Eighteen Double Mutants of an Antibody Fv Against a DUF1330 Domain Protein

The target is a DUF1330 domain-containing protein from Novosphingobium, and the binder is an antibody Fv made of a VH and a VL chain, each numbered sequentially.

Target sequence: MASYVLSMMNKHDLAKYGEYMAQGFVSLEGLPFEVVVGENLETLEGTAPGSSVVLMKFPDKDAAMKWYRSEAYQKAIPIRHQAAETIFAVHFTDDQ

Starting Fv, VH then VL: VH: EVQLVQSGRGLVRPGGSLRLSCAASGFTDIYHWDSWVRQGPGMGLEWVSTIFFNNLLTYYVDSVKGRFTISRDNSKDTLFLHMTSLRAEDTAVYYCAKIRFRPFIPEGIYSWGQGTLVTVSS VL: DIVMTQSPSTLSASVGDRVTITCRASQSIYNYLAWYQQKPGKAPKLLMYKASNLHTGVPSRFSGSGSGTEFTLTISSLQTDDFATYYCQKYNGPPFTFGPGTKVEIK

In silico complex, binder last:
Amino acid sequence: MASYVLSMMNKHDLAKYGEYMAQGFVSLEGLPFEVVVGENLETLEGTAPGSSVVLMKFPDKDAAMKWYRSEAYQKAIPIRHQAAETIFAVHFTDDQ
Amino acid sequence: EVQLVQSGRGLVRPGGSLRLSCAASGFTDIYHWDSWVRQGPGMGLEWVSTIFFNNLLTYYVDSVKGRFTISRDNSKDTLFLHMTSLRAEDTAVYYCAKIRFRPFIPEGIYSWGQGTLVTVSS
Amino acid sequence: DIVMTQSPSTLSASVGDRVTITCRASQSIYNYLAWYQQKPGKAPKLLMYKASNLHTGVPSRFSGSGSGTEFTLTISSLQTDDFATYYCQKYNGPPFTFGPGTKVEIK
Repeated sequence: MASYVLSMMNKHDLAKYGEYMAQGFVSLEGLPFEVVVGENLETLEGTAPGSSVVLMKFPDKDAAMKWYRSEAYQKAIPIRHQAAETIFAVHFTDDQ
Repeated sequence: EVQLVQSGRGLVRPGGSLRLSCAASGFTDIYHWDSWVRQGPGMGLEWVSTIFFNNLLTYYVDSVKGRFTISRDNSKDTLFLHMTSLRAEDTAVYYCAKIRFRPFIPEGIYSWGQGTLVTVSS
Repeated sequence: DIVMTQSPSTLSASVGDRVTITCRASQSIYNYLAWYQQKPGKAPKLLMYKASNLHTGVPSRFSGSGSGTEFTLTISSLQTDDFATYYCQKYNGPPFTFGPGTKVEIK
């Protein structure tokens, strides 16, 4: 059952966000995942509280949580917080 | 479109030193991930070194660790490879390269310099 | 470290032929593979990324497939411009190793 991590943020330091992406790469090294990034959001309904979105897909929940809670990714989180306001970061599954 | 212009050829003796440079021009992204790749005479491509935007994330092929240093001057968009203790087997054309990086995956080298011939011989 | 191999090392083909080149990794690299084309005396050029995604400006006769440990680059109908050496490269993490190359020669 595929597992997803969806986040929305407002970036305010693009150079620092680049450092986050580099550490994020280190944390994801060798892992099977897919990613979709949205930077030019068009609001269709309601209010979008953020301007950037990242959707990651993992093979299962164990893979997603092992990555998210890894020492390597946990080191990246403070860098992301310096670079962007995190609106939310959530995990969900395709629970058909 | 990004253009990468490298320093000219270098001829050095074994044990010598040489610094390669690679200047970028054109419209570049604010995120920079760069590599050096070399190709010996009649040989395939060999990855040498990669630098992420900050100097804290540098990687080297084992054969050059301790001898080569990758660095970058972000204000001039210029990539460097400082080579010391050069050996005959370091003889190659050295290419600088820009890597496409999408969070959180490098997606290959989308731009290459013209190459710099480095010859290490007595 | 992950070893990259390519087969064949050399192939001879005629214009119009369908050409298939294989790249193998000693351990899974998922889909973190790029393909490059290089002509003599020139820098390489990117053809494919993420195993199957065509780089901008590359002709649609090029296609890529595979995941895990085995990947293929296919040229559906070889053109004169396609006689070159082709390299795969893994990028699932350092080292960012290239395959040894496949030379496509005119028959």

All structures here are computed, and the effect of each substitution is inferred from how a structure prediction model scores the interface, not from any measurement.

The first mutant is VL Y30N + Y32H, in CDR-L1, and it is predicted to improve binding. In the parent sequence, VL Tyr30 packs on target Pro32 and Glu34 and hydrogen-bonds to Glu34, while VL Tyr32 packs on target Phe33 and hydrogen-bonds to the backbone of Leu31. Asn30 still packs on Pro32 but now hydrogen-bonds to the backbone of Leu31, and His32 stays on Phe33 and bonds to that residue's backbone. A likely reason is that two smaller polar side chains suit the exposed backbone of this target loop. Both substitutions are carried forward.

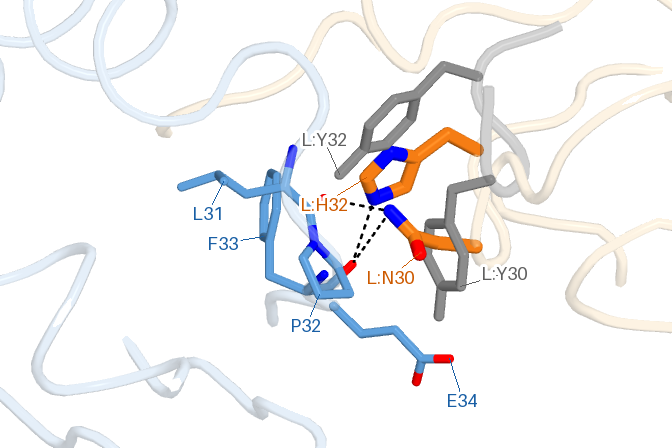
VL Y30N + Y32H beside target residues Leu31, Pro32, Phe33 and Glu34, with the old side chains in gray, the new ones in orange and the target in blue. The close-ups each come from a single predicted structure, whose polar contacts are dashed; a bond that most other predictions lack is treated as absent in the text.

Next comes VH Y31K + Y59F, which joins a CDR-H1 position to one in CDR-H2. This is a much poorer predicted binder. VH Tyr31 packs on target Leu14, Tyr17, Gly18 and Met21 and hydrogen-bonds to the backbone of Leu14, and VH Tyr59 packs on target Phe25. For the mutant, the model no longer places the chains together with any confidence, so there are no new contacts to read. Lysine's positive charge is probably costly to bury against Leu14 and Met21, though the share owed to Y59F is unknown. The parent sequence stays as it was.

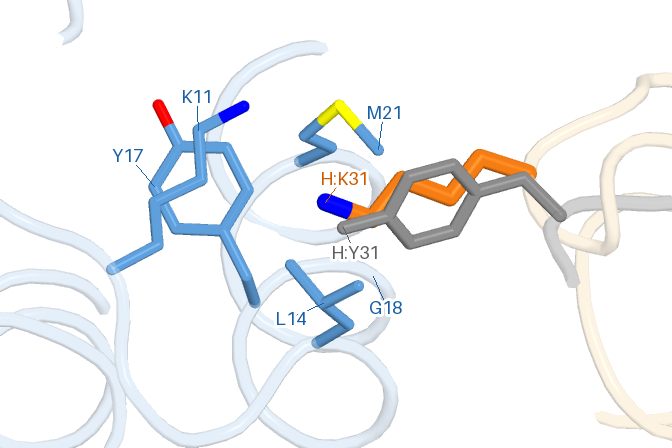
VH Y31K, laid onto the parent's pose, near target residues Lys11, Leu14, Tyr17, Gly18 and Met21.

The mutant VH I30P + F52D changes one residue in CDR-H1 and one in CDR-H2. The predicted effect is positive. Ile30 packs on target Leu14, and Pro30 only grazes it. Phe52 has no lasting contact with the target in this parent, and Asp52 lightly touches Ala22. Nearby, VH Trp33 now packs on Ala22, the side chain of VH Asn54 hydrogen-bonds to the backbone of Ala15, and VH Pro103 reaches Val54, while VH Phe53 leaves Gly18. An exposed aromatic that does little at the interface may simply be better replaced by a polar residue, but the direct contacts of the two new side chains do not explain the gain. Pro30 and Asp52 join the parent sequence.

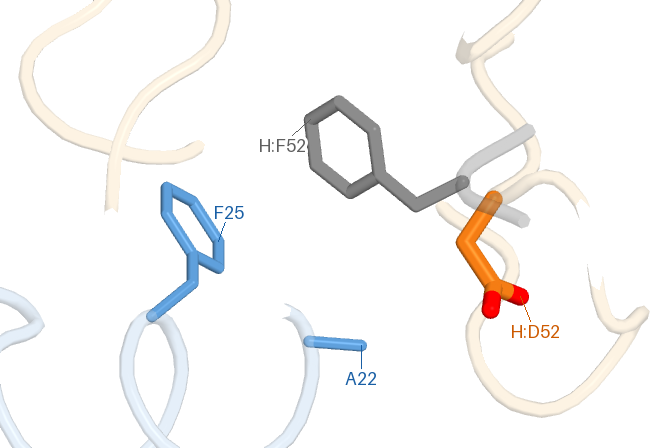
VH F52D with target residues Ala22 and Phe25.

VH F101Y + VL H32I pairs a CDR-H3 position with the CDR-L1 position changed earlier, and it is predicted to impair binding severely. VH Tyr101 keeps the packing of Phe101 on target Met21 and Phe25 and adds a hydrogen bond to the backbone of Met21. On the other chain, Ile32 loses everything His32 had: the packing on target Phe33 and the hydrogen bond to its backbone. VL Pro94 also leaves Glu29. Isoleucine has no polar group with which to replace that bond, which may account for part of the loss. The parent sequence is kept.

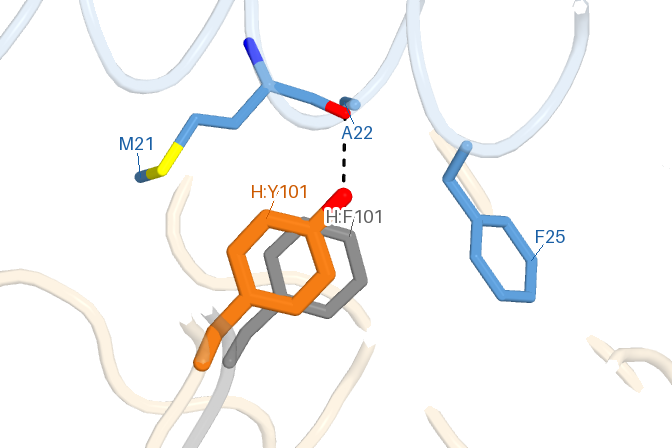
VH F101Y with target residues Met21, Ala22 and Phe25.

In VL N31L + G93L, leucine enters both CDR-L1 and CDR-L3. The mutant is a poorer predicted binder. Leu31 packs on target Glu34 just as Asn31 does, and Leu93 packs on target Glu29, where Gly93 only brushes Phe25. Both leucines therefore lie against acidic residues, a poor match for nonpolar side chains and a plausible cause. In CDR-H3, Pro103, Phe104 and Ile105 lose their contacts with target Val54, Trp67 and Val35 respectively. Neither leucine is retained.

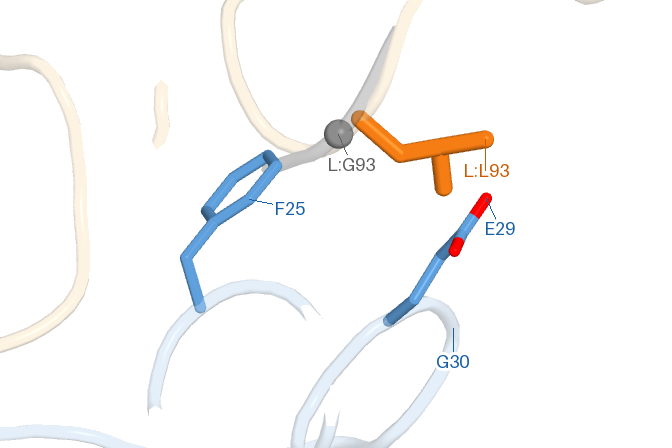
VL G93L with target residues Phe25, Glu29 and Gly30.

VH L57Y + F104M alters CDR-H2 and CDR-H3 together, and the predicted effect is strongly negative. Tyr57 holds Leu57's contacts with target Ala22 and Val26 and adds Gln23. Phe104 sits among target Tyr20, Met21, Gly24, Leu28, Met56 and Trp67, and Met104 keeps all of these except Tyr20. So large a drop is not obvious from so few lost contacts. Methionine's lack of an aromatic ring may matter in this pocket, but the tyrosine at 57 could equally be at fault. The parent sequence does not change.

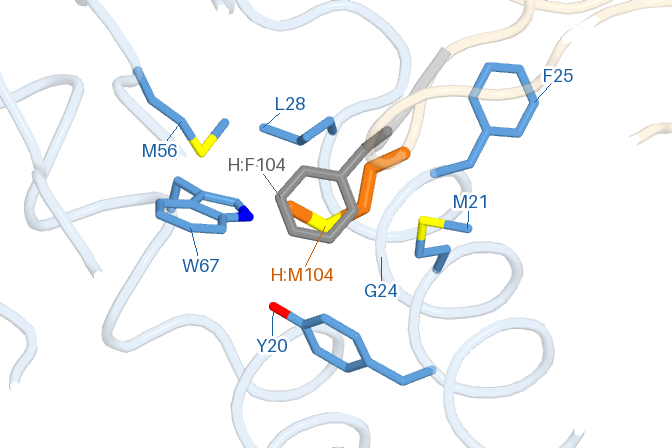
VH F104M with target residues Tyr20, Met21, Gly24, Phe25, Leu28, Met56 and Trp67.

The mutant VH P30G + F101L returns to CDR-H1 and CDR-H3. Binding is predicted to be impaired. Gly30 gives up the light touch that Pro30 has on target Leu14, as expected of a residue with no side chain. Leu101 still packs on target Met21 but not on Phe25, which VH Phe104 now contacts instead. VH Arg102 and Ile105 also lose Val37 and Val35. Pro30 and Phe101 remain in the parent sequence.

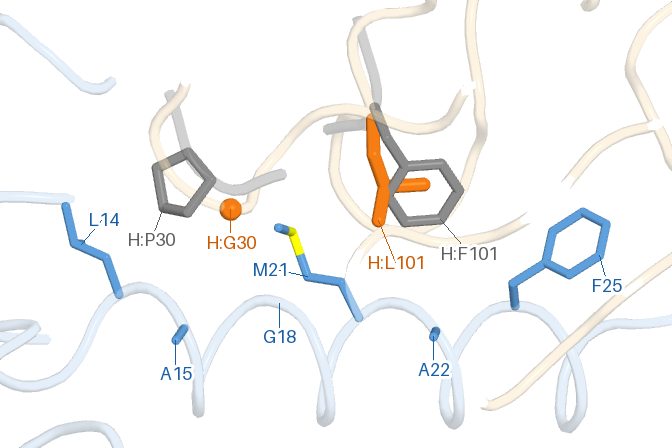
VH P30G + F101L with target residues Leu14, Ala15, Gly18, Met21, Ala22 and Phe25.

VH P103V + VL N30Y changes CDR-H3 and restores the original tyrosine in CDR-L1. The result is a poorer predicted binder. Val103 stays on target Met21 and Val37 but loses Val54. VL Asn30 hydrogen-bonds to the backbones of target Leu31 and Phe33, and Tyr30 exchanges both bonds for one to Glu34, while packing on Pro32, Phe33 and Glu34. Fewer hydrogen bonds to the loop backbone may be part of the cost, but the two substitutions cannot be separated. Pro103 and Asn30 are kept.

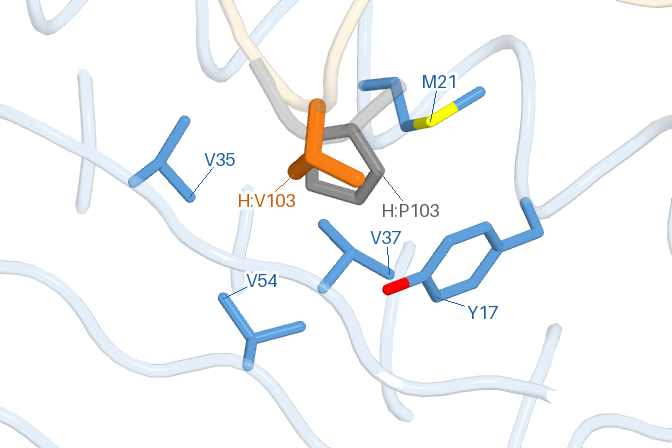
VH P103V with target residues Tyr17, Met21, Val35, Val37 and Val54.

With VH L57M + F104Q, the same CDR-H2 and CDR-H3 pair is altered again, and the mutant is predicted to bind far less well. The model loses confidence in how the chains fit together, so only the old contacts can be discussed: Leu57 on target Ala22 and Val26, and Phe104 in its pocket of mostly nonpolar and aromatic residues. Glutamine's polar amide is a poor match for such surroundings and a likely contributor. The parent sequence stands.

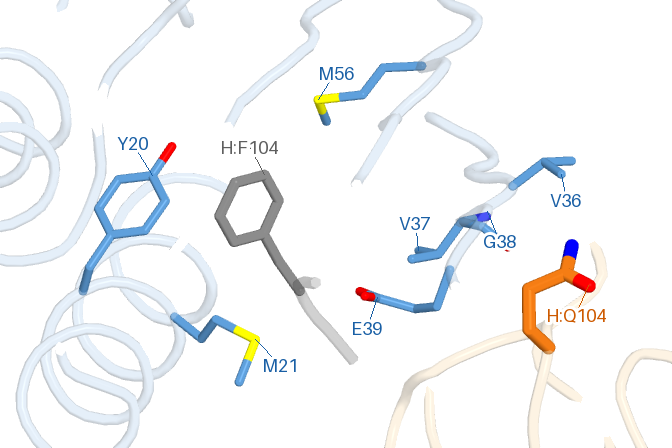
VH F104Q, laid onto the parent's pose, near target residues Tyr20, Met21, Val36, Val37, Gly38, Glu39 and Met56.

VH F101Y + VL N31M tests tyrosine at 101 once more, now beside a different CDR-L1 substitution. The predicted effect is negative. Tyr101 again packs on target Met21 and Phe25 and hydrogen-bonds to the backbone of Met21, so its own contacts look sound. Met31 hardly reaches target Glu34, on which Asn31 packs, and a nonpolar side chain has little to offer an acid. VH Trp33, Arg102 and Pro103 also lose target Ala22, Val37 and Val54. Neither substitution is adopted.

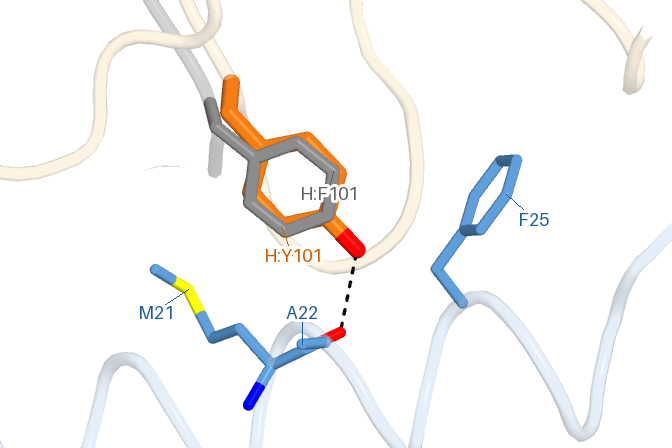
VH F101Y beside VL N31M's partner chain, with target residues Met21, Ala22 and Phe25.

VL N30Y + N31S changes two neighbors in CDR-L1, and it is predicted to impair binding. Tyr30 packs on target Leu31 and Pro32 but makes neither of the backbone hydrogen bonds of Asn30. Ser31, which is shorter than asparagine, scarcely touches Glu34. There are gains elsewhere, since VH Tyr31 hydrogen-bonds to the backbone of target Leu14 and the backbone of VL Asn92 bonds to that of Gly30, but VH Trp33, Arg102 and Pro103 again lose Ala22, Val37 and Val54. Both asparagines stay.

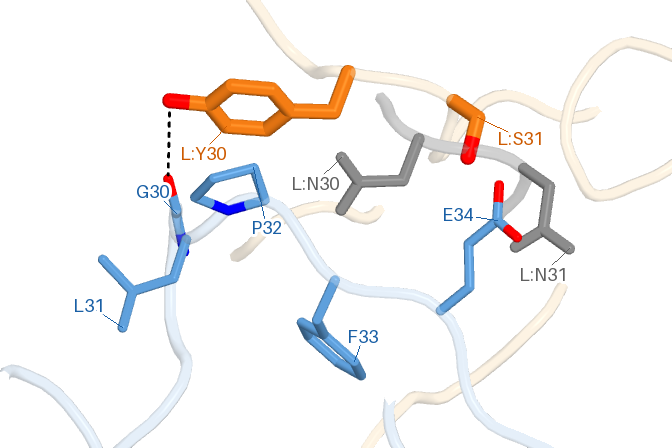
VL N30Y + N31S with target residues Gly30, Leu31, Pro32, Phe33 and Glu34.

In the mutant VL H32Y + H55Q, CDR-L1 regains its original tyrosine and CDR-L2 loses a histidine. This is a poorer predicted binder. Tyr32 makes the same contacts as His32, packing on target Phe33 and bonding to its backbone, and neither residue at 55 has a lasting contact with the target. The substituted positions therefore do not explain the result. The visible shifts are in CDR-H3, where Ile105 moves from Phe33 to Phe25, Phe104 loses Trp67 and Arg102 loses Val37. Both histidines are retained.

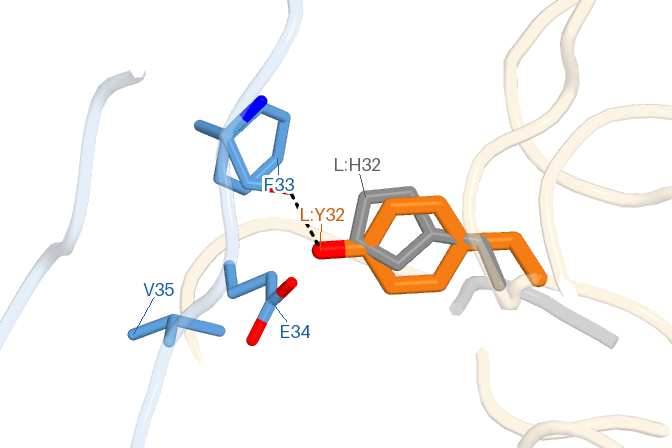
VL H32Y with target residues Phe33, Glu34 and Val35.

VH Y31L + I105F places a leucine in CDR-H1 and a phenylalanine in CDR-H3, and the predicted effect is negative. Leu31 holds on to target Tyr17 and Met21 but gives up Leu14 and Gly18, perhaps because it is smaller than tyrosine. Phe105 keeps Phe33 and adds Phe25 and Leu28 while losing Val35. VH Phe104 loses Trp67. More packing at 105 does not rescue the pair, and the parent sequence is unchanged.

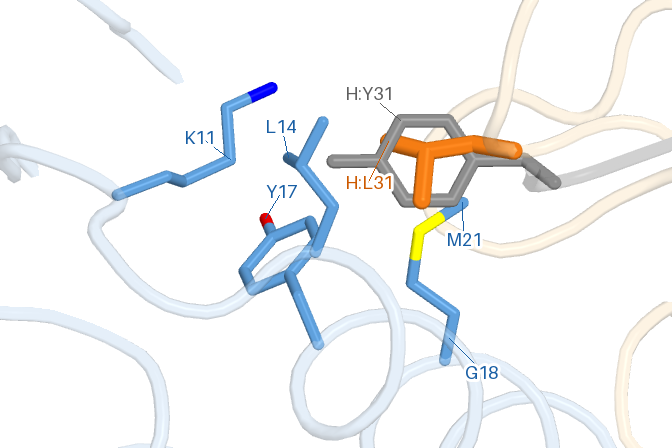
VH Y31L with target residues Lys11, Leu14, Tyr17, Gly18 and Met21.

VH D52P + N54Y alters two nearby positions in CDR-H2, and a large loss of binding is predicted. Pro52 drops the faint contact of Asp52 with target Ala22. Tyr54 packs on Ala15, Gly18 and Glu19, yet it no longer makes the hydrogen bond from Asn54 to the backbone of Ala15. Losing that polar contact may outweigh the added packing, though Pro52 may share the blame. Asp52 and Asn54 stay in place.

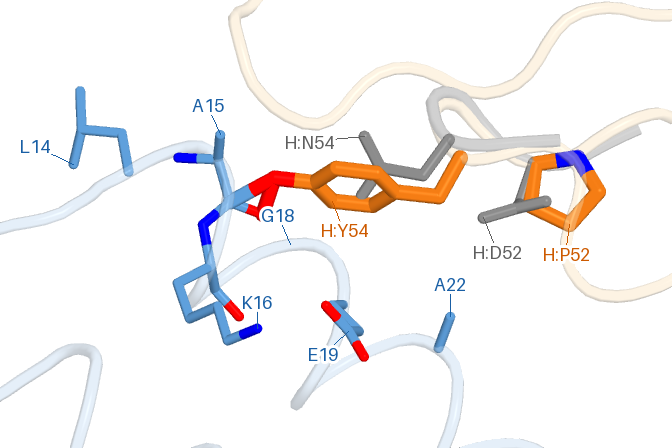
VH D52P + N54Y with target residues Leu14, Ala15, Lys16, Gly18, Glu19 and Ala22.

The mutant VH F101M + VL Y91L changes CDR-H3 and CDR-L3, and it is a better predicted binder. Met101 packs on target Met21 but leaves Phe25, and Leu91 lightly touches Phe25, where Tyr91 has no lasting contact. VH Tyr31 and Ile105 lose Tyr17 and Val35. On contacts alone this looks like a small net loss, so they do not explain the improvement, and neither substitution can be credited by itself. Met101 and Leu91 both enter the parent sequence.

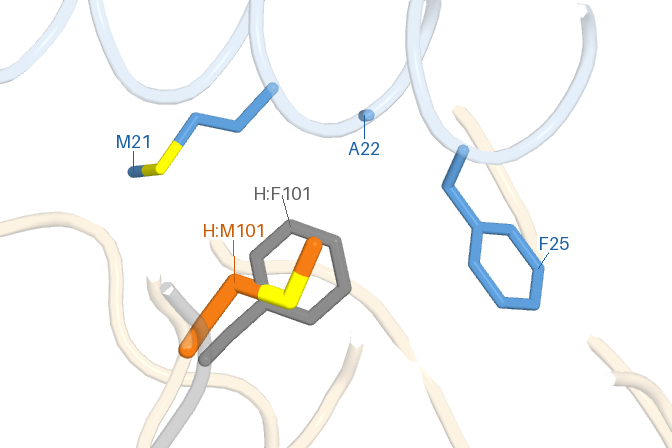
VH F101M with target residues Met21, Ala22 and Phe25.

VH W33L + F53L trims two aromatics, in CDR-H1 and CDR-H2, and binding is predicted to be strongly impaired. Trp33 packs on target Ala22 and Phe25, and Leu33 makes no lasting contact, plausibly because it is much smaller. Phe53 only grazes Ala15, and Leu53 loses even that. The hydrogen bond from VH Asn54 to the backbone of Ala15 goes too, as does the packing of Pro30 on Leu14. New contacts from Tyr31, Met101 and Ile105 to Tyr17, Phe25 and Val35 do not compensate. Both aromatics are kept.

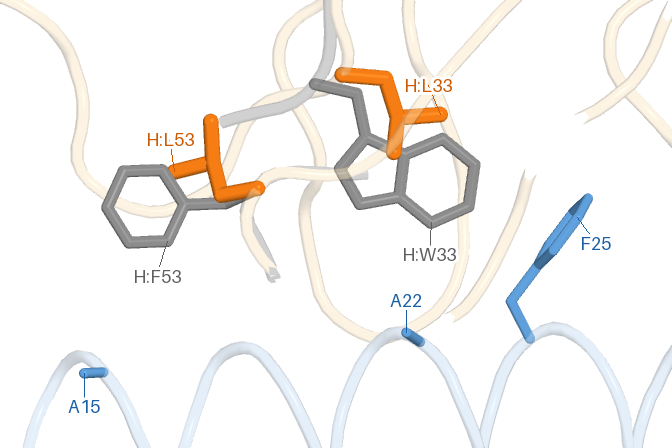
VH W33L + F53L with target residues Ala15, Ala22 and Phe25.

VH P103A + VL N30Y revisits CDR-H3 position 103, again with tyrosine at VL 30. The mutant is predicted to bind less well. Pro103 packs on target Tyr17, Met21, Val37 and Val54, whereas the smaller Ala103 touches only Val35. Tyr30 packs on Pro32 alone, without the backbone bonds of Asn30. VH Tyr31 gains a hydrogen bond to Lys11 and packing on Tyr17, but Phe104 loses Trp67. The parent sequence holds.

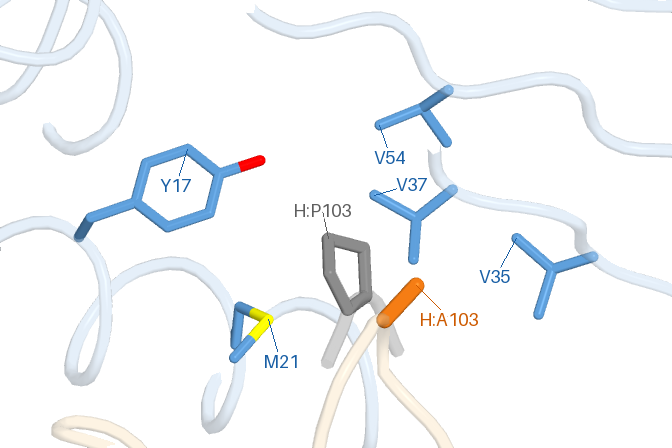
VH P103A with target residues Tyr17, Met21, Val35, Val37 and Val54.

Last is VH Y31F + F104R, in CDR-H1 and CDR-H3, and the predicted effect is negative and large. Again the model offers no trustworthy arrangement of the mutant. In the parent sequence, Tyr31 packs on target Leu14 and Met21, and Phe104 fills its pocket between Tyr20 and Trp67. Arginine would bring a positive charge into those mostly nonpolar surroundings, the likelier source of trouble, although Y31F is not tested alone.

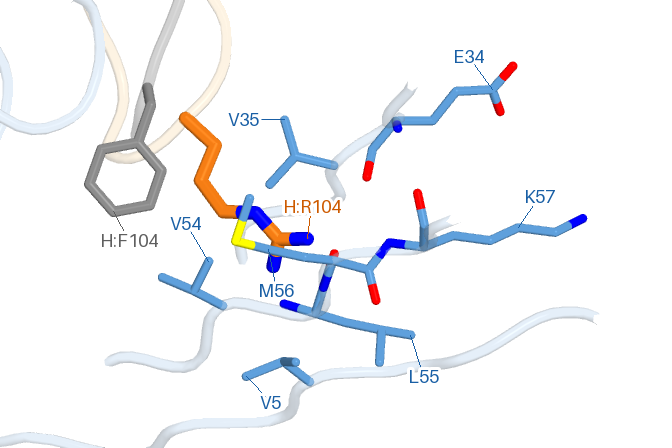
VH F104R, laid onto the parent's pose, near target residues Val5, Glu34, Val35, Val54, Leu55, Met56 and Lys57.

The best design is therefore the parent sequence left after the F101M + Y91L mutant. It carries VH I30P, F52D and F101M and VL Y30N, Y32H and Y91L, and it is predicted to be a far better binder than the starting Fv.

Final Fv, VH then VL: VH: EVQLVQSGRGLVRPGGSLRLSCAASGFTDPYHWDSWVRQGPGMGLEWVSTIDFNNLLTYYVDSVKGRFTISRDNSKDTLFLHMTSLRAEDTAVYYCAKIRMRPFIPEGIYSWGQGTLVTVSS VL: DIVMTQSPSTLSASVGDRVTITCRASQSINNHLAWYQQKPGKAPKLLMYKASNLHTGVPSRFSGSGSGTEFTLTISSLQTDDFATYYCQKLNGPPFTFGPGTKVEIK

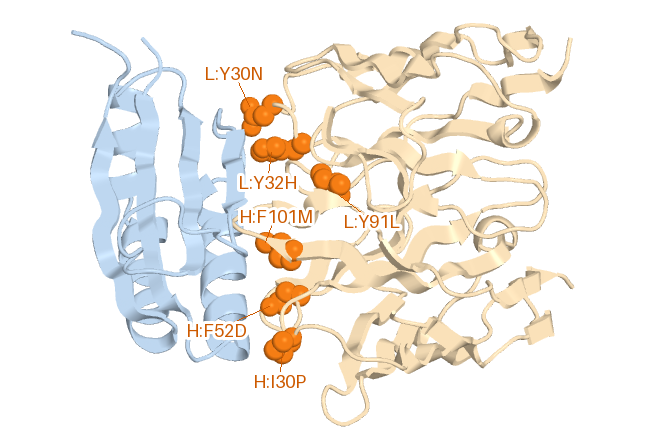
The whole final complex, with the target in pale blue, the binder in pale orange and the side chains that differ from the start as orange spheres.

The predictions favor a binder that treats this target as two kinds of surface. The first is a nonpolar one, built from the target's helices and neighboring strands. VH Phe104 is its main anchor, among Tyr20, Met21, Gly24, Leu28, Met56 and Trp67. Methionine, glutamine and arginine there all accompany large predicted losses, so a large aromatic is the safest choice, and polar or charged groups are best avoided. VH Trp33 on Ala22 and Phe25, Leu57 on Ala22 and Val26, and Pro103 on Met21 and the nearby valines also look worth keeping. At VH 31, tyrosine outperforms lysine, leucine and phenylalanine, always with a second substitution present. At VH 101, methionine is favored in its one pairing, while tyrosine and leucine fare worse in theirs, and the contacts do not say why.

The second surface is the loop from Leu31 to Phe33, together with Glu34, and it favors compact polar side chains from CDR-L1. Asn30 and His32 bond to the loop backbone, and Asn31 packs on Glu34. Every return to tyrosine at VL 30 accompanies a loss, as do leucine, methionine and serine at 31 and isoleucine or tyrosine at 32. In CDR-H2, Asn54 is best kept for its bond to the backbone of Ala15, and Asp52 is favored over phenylalanine and proline.

All of these mutants carry two substitutions, so each lesson about a single position remains provisional. A further caution is that added contacts do not guarantee a better prediction: tyrosine at VH 54 and phenylalanine at VH 105 both pack on more of the target, and both belong to poorer predicted binders.